# Minibinder design against an ester cyclase

The target was the ester cyclase of Alkalilimnicola ehrlichii.

Target sequence: MQTRRPNMSTTDVVRQEVEALKRHSLADMTDRYTEDAVVHDPMYSEPLRGREAIRDDLAAWLRTFPDLEVEMRAILEEGDRYACEIAMTGTHKGPLITPDGELAPSGKRVAMSIGLFGRLDGDRIAEERRYYDLSSIAAQLATTH

Starting minibinder: SPNIVELEATGKNGESAKMDKKTDTITVYSAKQLTPAEKASAERLFRAAAFIQGLKADKAKFLFVNLKGEEQQ

Folding the sequences together gives this model.
């Protein structure tokens, strides 16, 4: 009788995370992390620790870009570790919180690529490092459409 | 004034700013005396806001004032 689920492949776990993000499901995105997960993100000087911090960050992204679209471009895995590239696009319709302060919504479109390097514990992400270029976002917001 | 544009951003310590397009000057209003690091942070933010609003801010001069408009050190 099934009292536990089979383990998913590393790639399957990451795909489920990206699919949850495509649906804008904070609950499903958060569930893909362990309870004590640690996330390193360029927007923060200290890592995000635990599901509440991770959820609040994801919620902030969706407030800034309520029309966020996501595409997985590549994924590599080795055991419980992964490296993934995703593309994200959206319209700056909510406040953008930066290390230097808050930028009011501009209505301009932004496209960015994010590198993700992580480690699973079972079927959930225990640690993730995010890499993206904040100065590229600022430059795109400064262009004329 | 048609030459004065309020920048659409808020600094970490509640700062606001206006750009004078005639003099290429961004004036930053703060309730507290800003440290050099806080001034640099405000410059990055308000230069970005100016760019987003379609202003030519790459060589803008920065002036830091208190809420009464009196210049900081």
């Amino acid at each position: 009788m099934q009292t536990r689920r089979p383990n998913m492949s590393t790639t399957d776990v990451v795909r489920q995370e990206v699919e949850a993000l495509k649906r804008h499901s904070l609950a499903d995105m958060t569930d893909r992390y362990t309870e004590d997960a640690v996330v390193h993100d360029p927007m923060y000087s200290e890592p995000l620790r635990g599901r509440e911090a991770i959820r609040d960050d994801l919620a902030a992204w969706l407030r800034t870009f309520p029309d966020l679209e996501v595409e997985m471009r590549a994924i590599l895995e080795e055991g419980d570790r992964y490296a993934c590239e995703i593309a994200m696009t959206g319209t700056h319709k909510g406040p953008l919180i930066t290390p230097d302060g808050e930028l009011a919504p501009s209505g301009k479109r932004v496209a960015m690529s994010i590198g993700l390097f992580g480690r699973l514990d079972g079927d959930r992400i225990a640690e993730e490092r995010r890499y993206y270029d904040l100065s590229s976002i600022a430059a795109q917001l400064a262009t004329t459409h | 004034s048609p030459n004065i544009v309020e920048l659409e951003a808020t600094g970490k310590n509640g700062e606001s700013a206006k750009m004078d397009k005639k003099t290429d000057t961004i004036t930053v209003y703060s309730a507290k005396q800003l440290t050099p690091a806080e001034k640099a942070s405000a410059e990055r933010l308000f230069r970005a806001a100016a760019f987003i609003q379609g202003l030519k801010a790459d060589k803008a001069k920065f002036l830091f004032v208190n809420l009464k408009g009196e210049e900081q050190q």

All structures and effects on binding described here came from computation, not experiment.

## The binder's helix and strand along the target loop

L45M/I52L altered the binder's first helix, where Leu45 lay against target Asp100, Gly101 and Leu103. Ile52 touched target Leu103 and Leu141, and its backbone hydrogen-bonded to target Lys108. Compared with the starting design, which served as the template, the variant was predicted to be severely damaging. No reliable complex emerged. Both replacements were hydrophobic, so side-chain shape probably mattered at one or both sites.

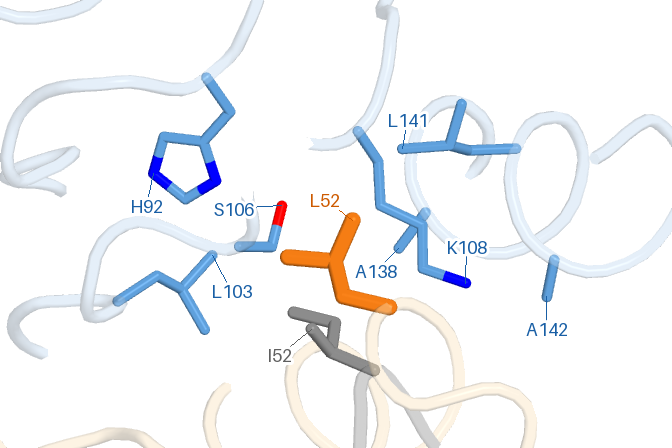
I52L near target Leu103, Lys108 and Leu141, with the old side chain gray, the new one orange and target residues blue. These views use one predicted model apiece and draw its polar contacts as dashes; the discussion ignores those that don't recur across predictions.

T10R/K12R replaced binder Thr10, a strand residue paired through its backbone with target Glu102, and Lys12, which rested on target Asp100. The pair was predicted to be tolerated, without a gain, and the template stayed. Arg10 kept the backbone bond, which needs no particular side chain. Arg12 added packing and a hydrogen bond with target Pro99, while Ile52 lost its bond to target Lys108.

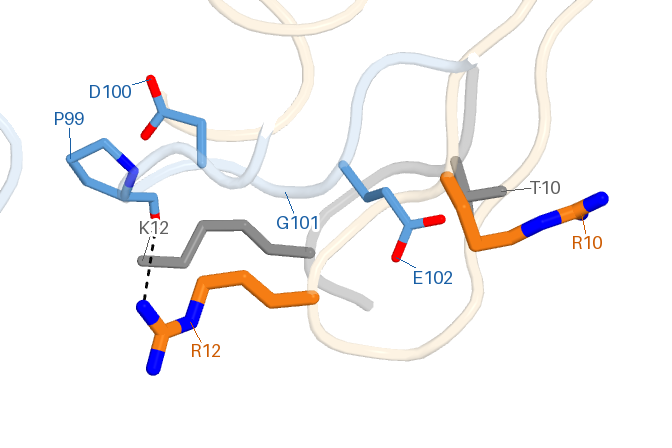
T10R and K12R beside target Pro99, Asp100 and Glu102.

G11L/L45Q changed binder Gly11, which grazed target Asp100 and Gly101, along with Leu45 and its contacts on the same loop. The predicted effect was strongly negative, and the binder could not be placed with confidence. Leucine may have crowded the strand, or polar glutamine may have suited target Leu103 poorly.

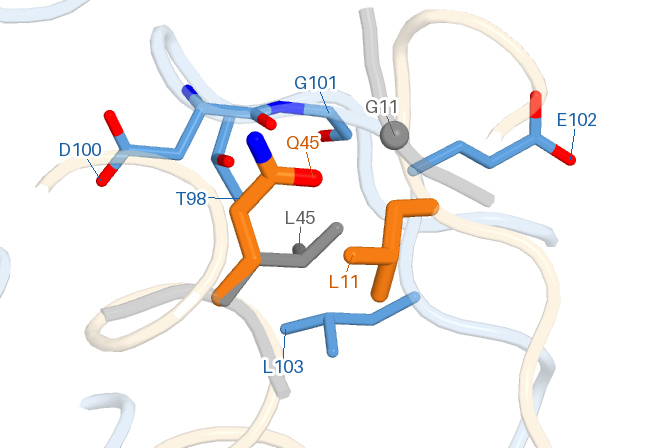
G11L and L45Q overlaid on the template's pose, near target Asp100, Gly101 and Leu103.

In E8K/K12R, the residues replaced were binder Glu8, backbone-bonded to target Ala104, and Lys12, next to target Asp100. Predicted binding was essentially unchanged, so the template was kept. The backbone bond survived the charge reversal, and Arg12 touched target Pro99 and Asp100, apparently to no net benefit.

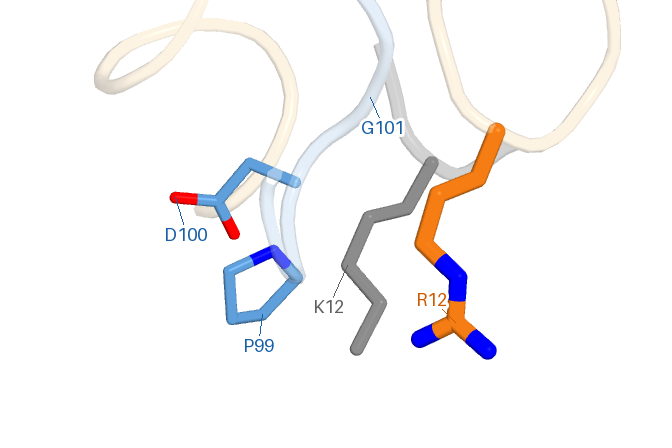
K12R next to target Pro99, Asp100 and Gly101.

## Around target Leu103 and Ala142

L45N/A49Y involved two binder residues facing target Leu103: Leu45 packed against it, and Ala49 only brushed it. This variant was expected to be a much weaker binder, and it had no dependable pose. Asparagine offers less nonpolar surface than leucine, and tyrosine may have been too bulky for alanine's space.

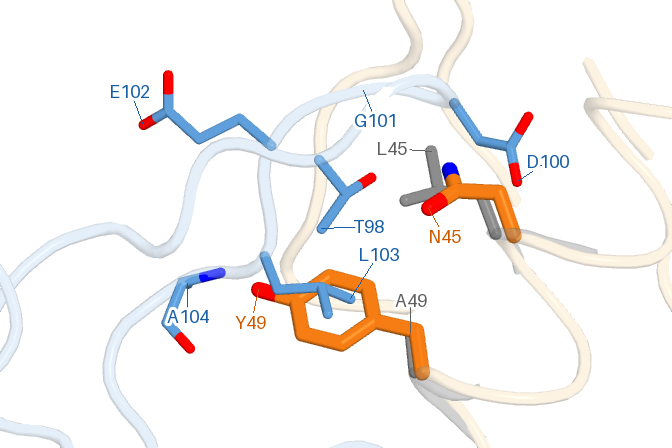
L45N and A49Y overlaid on the template's pose, near target Asp100, Gly101 and Leu103.

A9L/A49D replaced binder Ala9, which sat against target Leu103 from the strand, and Ala49, which approached it from the helix. The mutations were predicted to diminish binding sharply. The binder's position became uncertain, plausibly through crowding by leucine or a charge placed beside a hydrophobic target residue.

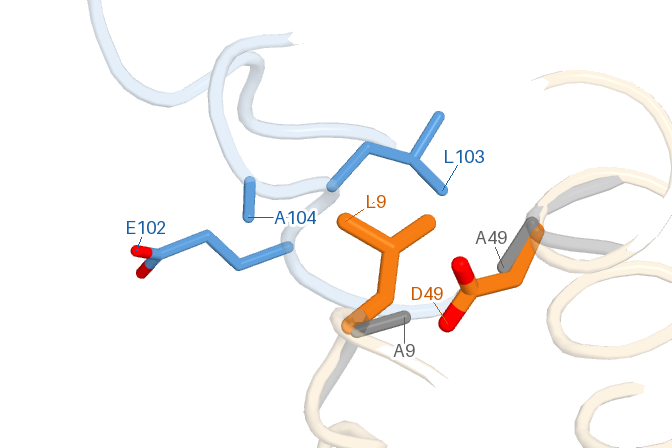
A9L and A49D overlaid on the template's pose, beside target Glu102, Leu103 and Ala104.

N3E/F51R changed binder Asn3, a loop residue without a consistent target contact, and Phe51, which skimmed target Ala142. The combination was predicted to be advantageous and became the template. Glu3 still made no lasting contact and Arg51 only skimmed Ala142, so the contacts did not explain the gain.

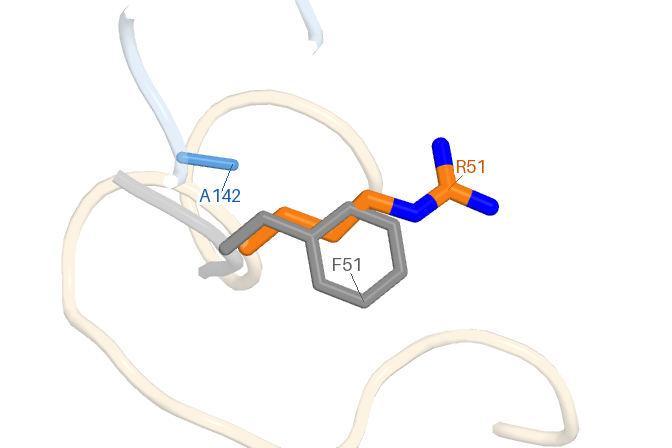
F51R near target Ala142.

A9H/R51L targeted binder Ala9, against target Leu103, and the newly installed Arg51, at the edge of target Ala142. The predicted effect was negative by a wide margin, with no trustworthy complex. Histidine may have been too large at position 9, though the loss of arginine could also have contributed.

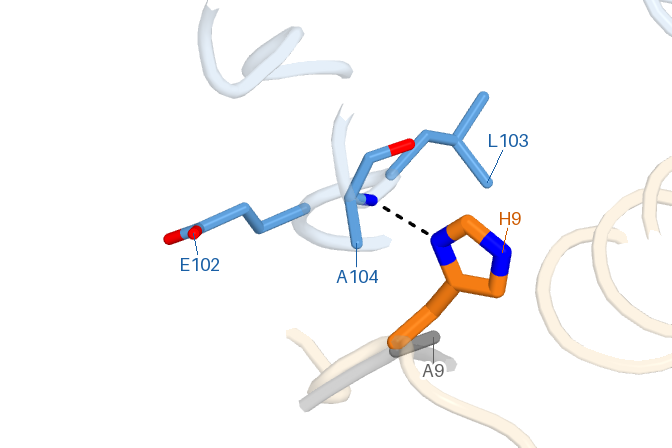
A9H beside target Glu102, Leu103 and Ala104.

## The patch at target Leu103 and Leu141

T10V/I52M replaced binder Thr10, backbone-paired with target Glu102, and Ile52, which bridged target Leu103 and Leu141. The variant was expected to be a weaker binder than the template. Val10 and Met52 retained those contacts, leaving no obvious cause, although flexible methionine may have fitted less snugly than branched isoleucine.

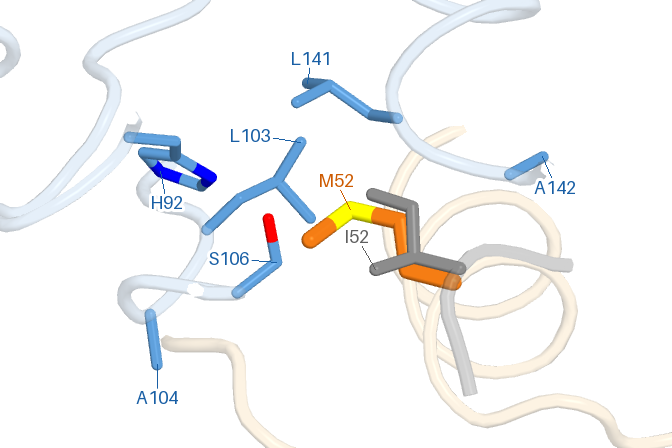
I52M among target Leu103, Leu141 and Ala142.

K12S/I52M paired the same mutation between the two target leucines with one at binder Lys12. In this template, Lys12 touched target Pro99 and Asp100 and hydrogen-bonded to the Pro99 backbone. The pair was predicted to diminish binding. Ser12 bonded to the backbone of both residues but gave up lysine's packing and its charge near Asp100. Met52 still reached both leucines, and either mutation could have been responsible.

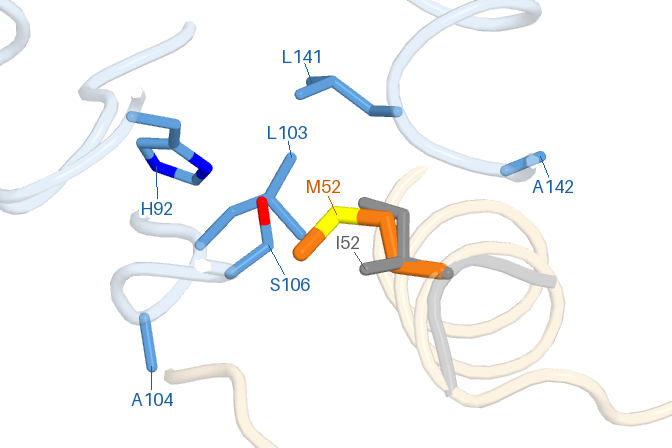
I52M near target Leu103, Ser106 and Leu141.

A9L/R51M revisited binder Ala9, on target Leu103, and Arg51, in marginal contact with target Ala142. It was predicted to be highly damaging and yielded no convincing pose. Enlarging Ala9 had now accompanied this result with different partner mutations, suggesting that little room was available there.

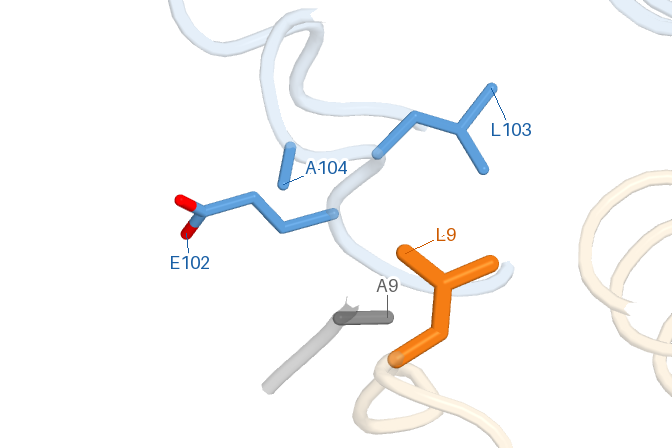
A9L beside target Glu102, Leu103 and Ala104.

R44K/I52M changed binder Arg44, which packed against target Asp100 and formed a salt bridge with it, and Ile52 between the target leucines. Again the predicted effect was negative. Lys44 preserved the salt bridge, and Met52 the leucine contacts. As the mutation shared by three similar losses, I52M was the likeliest cause, though it was never tested alone.

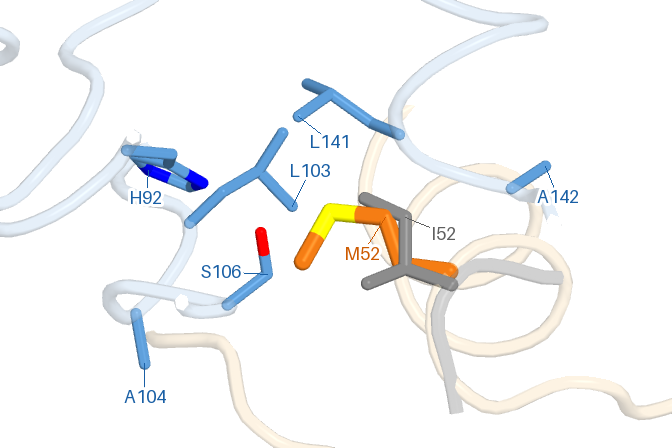
I52M facing target Leu103 and Leu141.

A9K/I52D substituted both binder Ala9, which touched target Leu103, and Ile52, which touched target Leu103 and Leu141. A far weaker binder was expected from this pair, and no credible arrangement was found. Both mutations put charges against nonpolar surface, where shedding water would be costly, and lysine also added bulk.

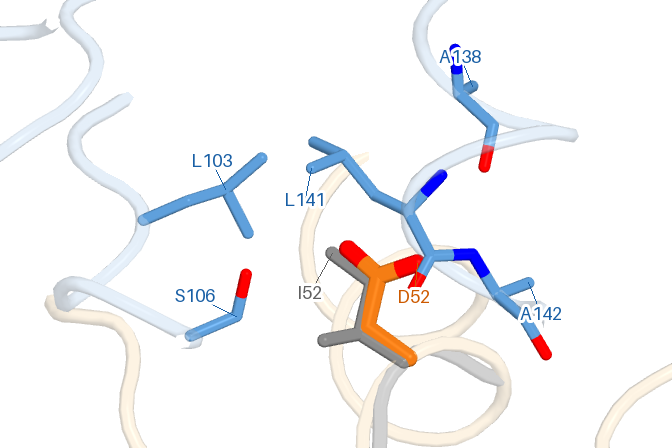
A9K/I52D's position 52 mutation overlaid on the template's pose, near target Leu103, Ala138 and Leu141.

## The edges at target Ala104 and Ala138

E8K/A48L changed binder Glu8, backbone-bonded to target Ala104, and Ala48, a helix residue with no persistent target contact. The variant was predicted to boost binding and became the template. Lys8 kept the backbone bond, Leu48 reached target Ala138, and Arg51 now packed against target Ala142. Broader contact with the target helix was a plausible reason. E8K had earlier been part of a neutral pair, which pointed toward A48L without isolating it.

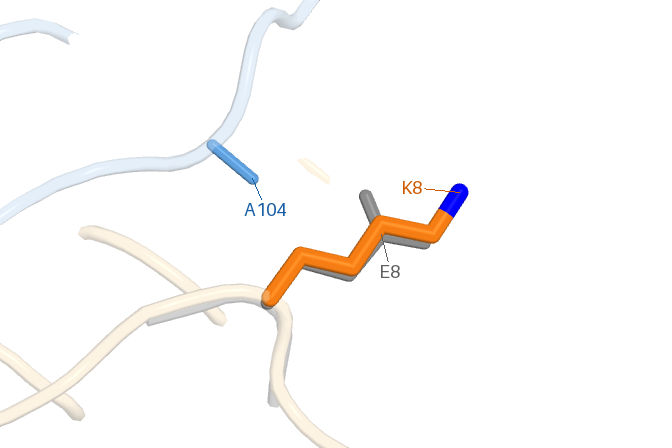
E8K next to target Ala104.

K8L/A49Q replaced binder Lys8, paired with the target Ala104 backbone, and Ala49, which lightly touched target Leu103. It was predicted to be damaging, and the template stayed. Leu8 maintained the backbone bond, while Gln49 packed against Leu103. A larger, polar residue may have fitted poorly there despite the added contact, or leucine may have been unsuited to position 8.

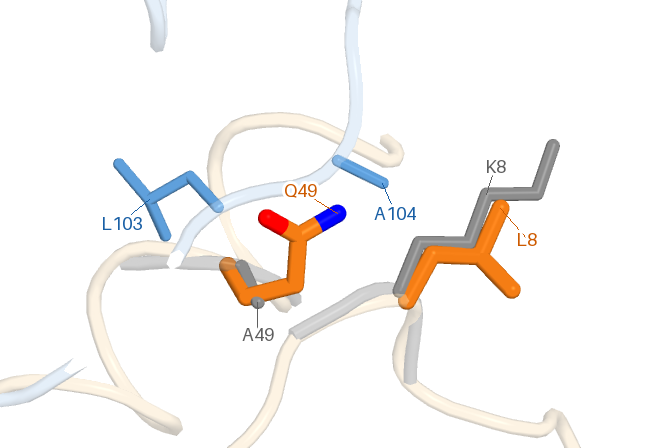
K8L and A49Q beside target Leu103 and Ala104.

K8M/T10N altered the binder residues whose backbones bonded to target Ala104 and Glu102. The predicted effect was strongly negative. The binder adopted a different pose, with Met8 against target Ser113, Ile114 and Tyr131 and Asn10 lacking any stable contact. Asparagine favors strands less than threonine does and may have loosened the pairing, but its role could not be separated from methionine's.

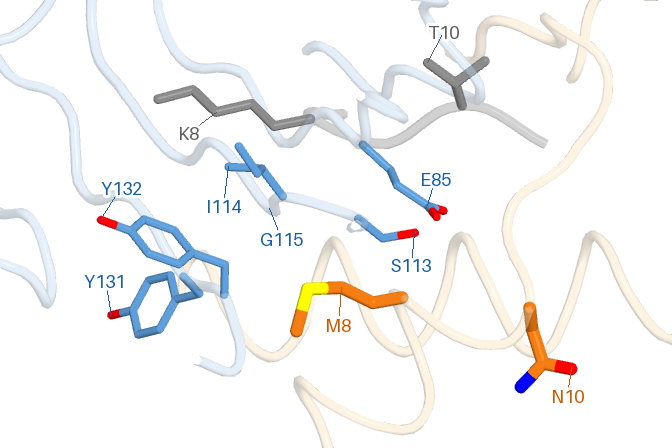
K8M and T10N, with the template overlaid on the variant's pose, near target Ser113, Ile114 and Tyr131.

## What the target wants from a binder

The best design carried N3E/E8K/A48L/F51R. It had a confidently modelled interface and was expected to be a much stronger binder than the starting design.

Final sequence: SPEIVELKATGKNGESAKMDKKTDTITVYSAKQLTPAEKASAERLFRLAARIQGLKADKAKFLFVNLKGEEQQ

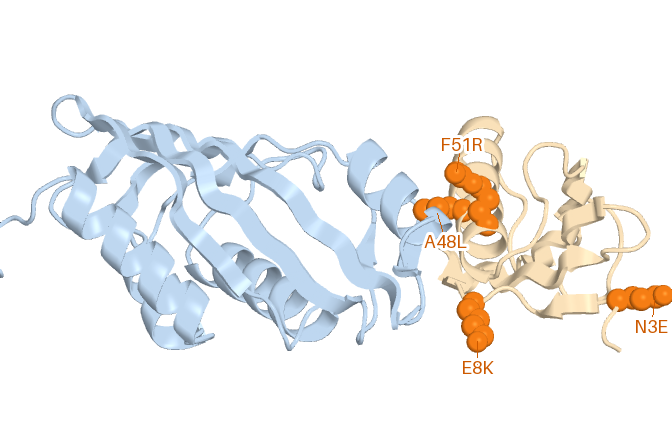
The final complex, with the target pale blue, the binder pale orange and side chains that differ from the start as orange spheres.

The predictions favored a close nonpolar fit around target Leu103, made by binder Ala9, Leu45 and Ile52, with Ile52 also reaching target Leu141. Every variant that changed one of these three lost predicted binding, even with a hydrophobic replacement. Because mutations always came in pairs, these preferences remained inferences.

Binder positions 8 and 10 supplied backbone hydrogen bonds to target Ala104 and Glu102. Glutamate or lysine at 8 and threonine or arginine at 10 were compatible with this pairing. Target Asp100 was met by a hydrogen bond from binder Ser41, a salt bridge from Arg44 and packing from Lys12, where arginine was also tolerated. On the target helix, the favored design placed Leu48 against Ala138 and Arg51 against Ala142.

The predictions argued against enlarging binder Ala9, Gly11 or Ala49, reshaping Leu45 or Ile52, and putting polar or charged side chains against the two target leucines. Extra contacts alone did not guarantee better predicted binding.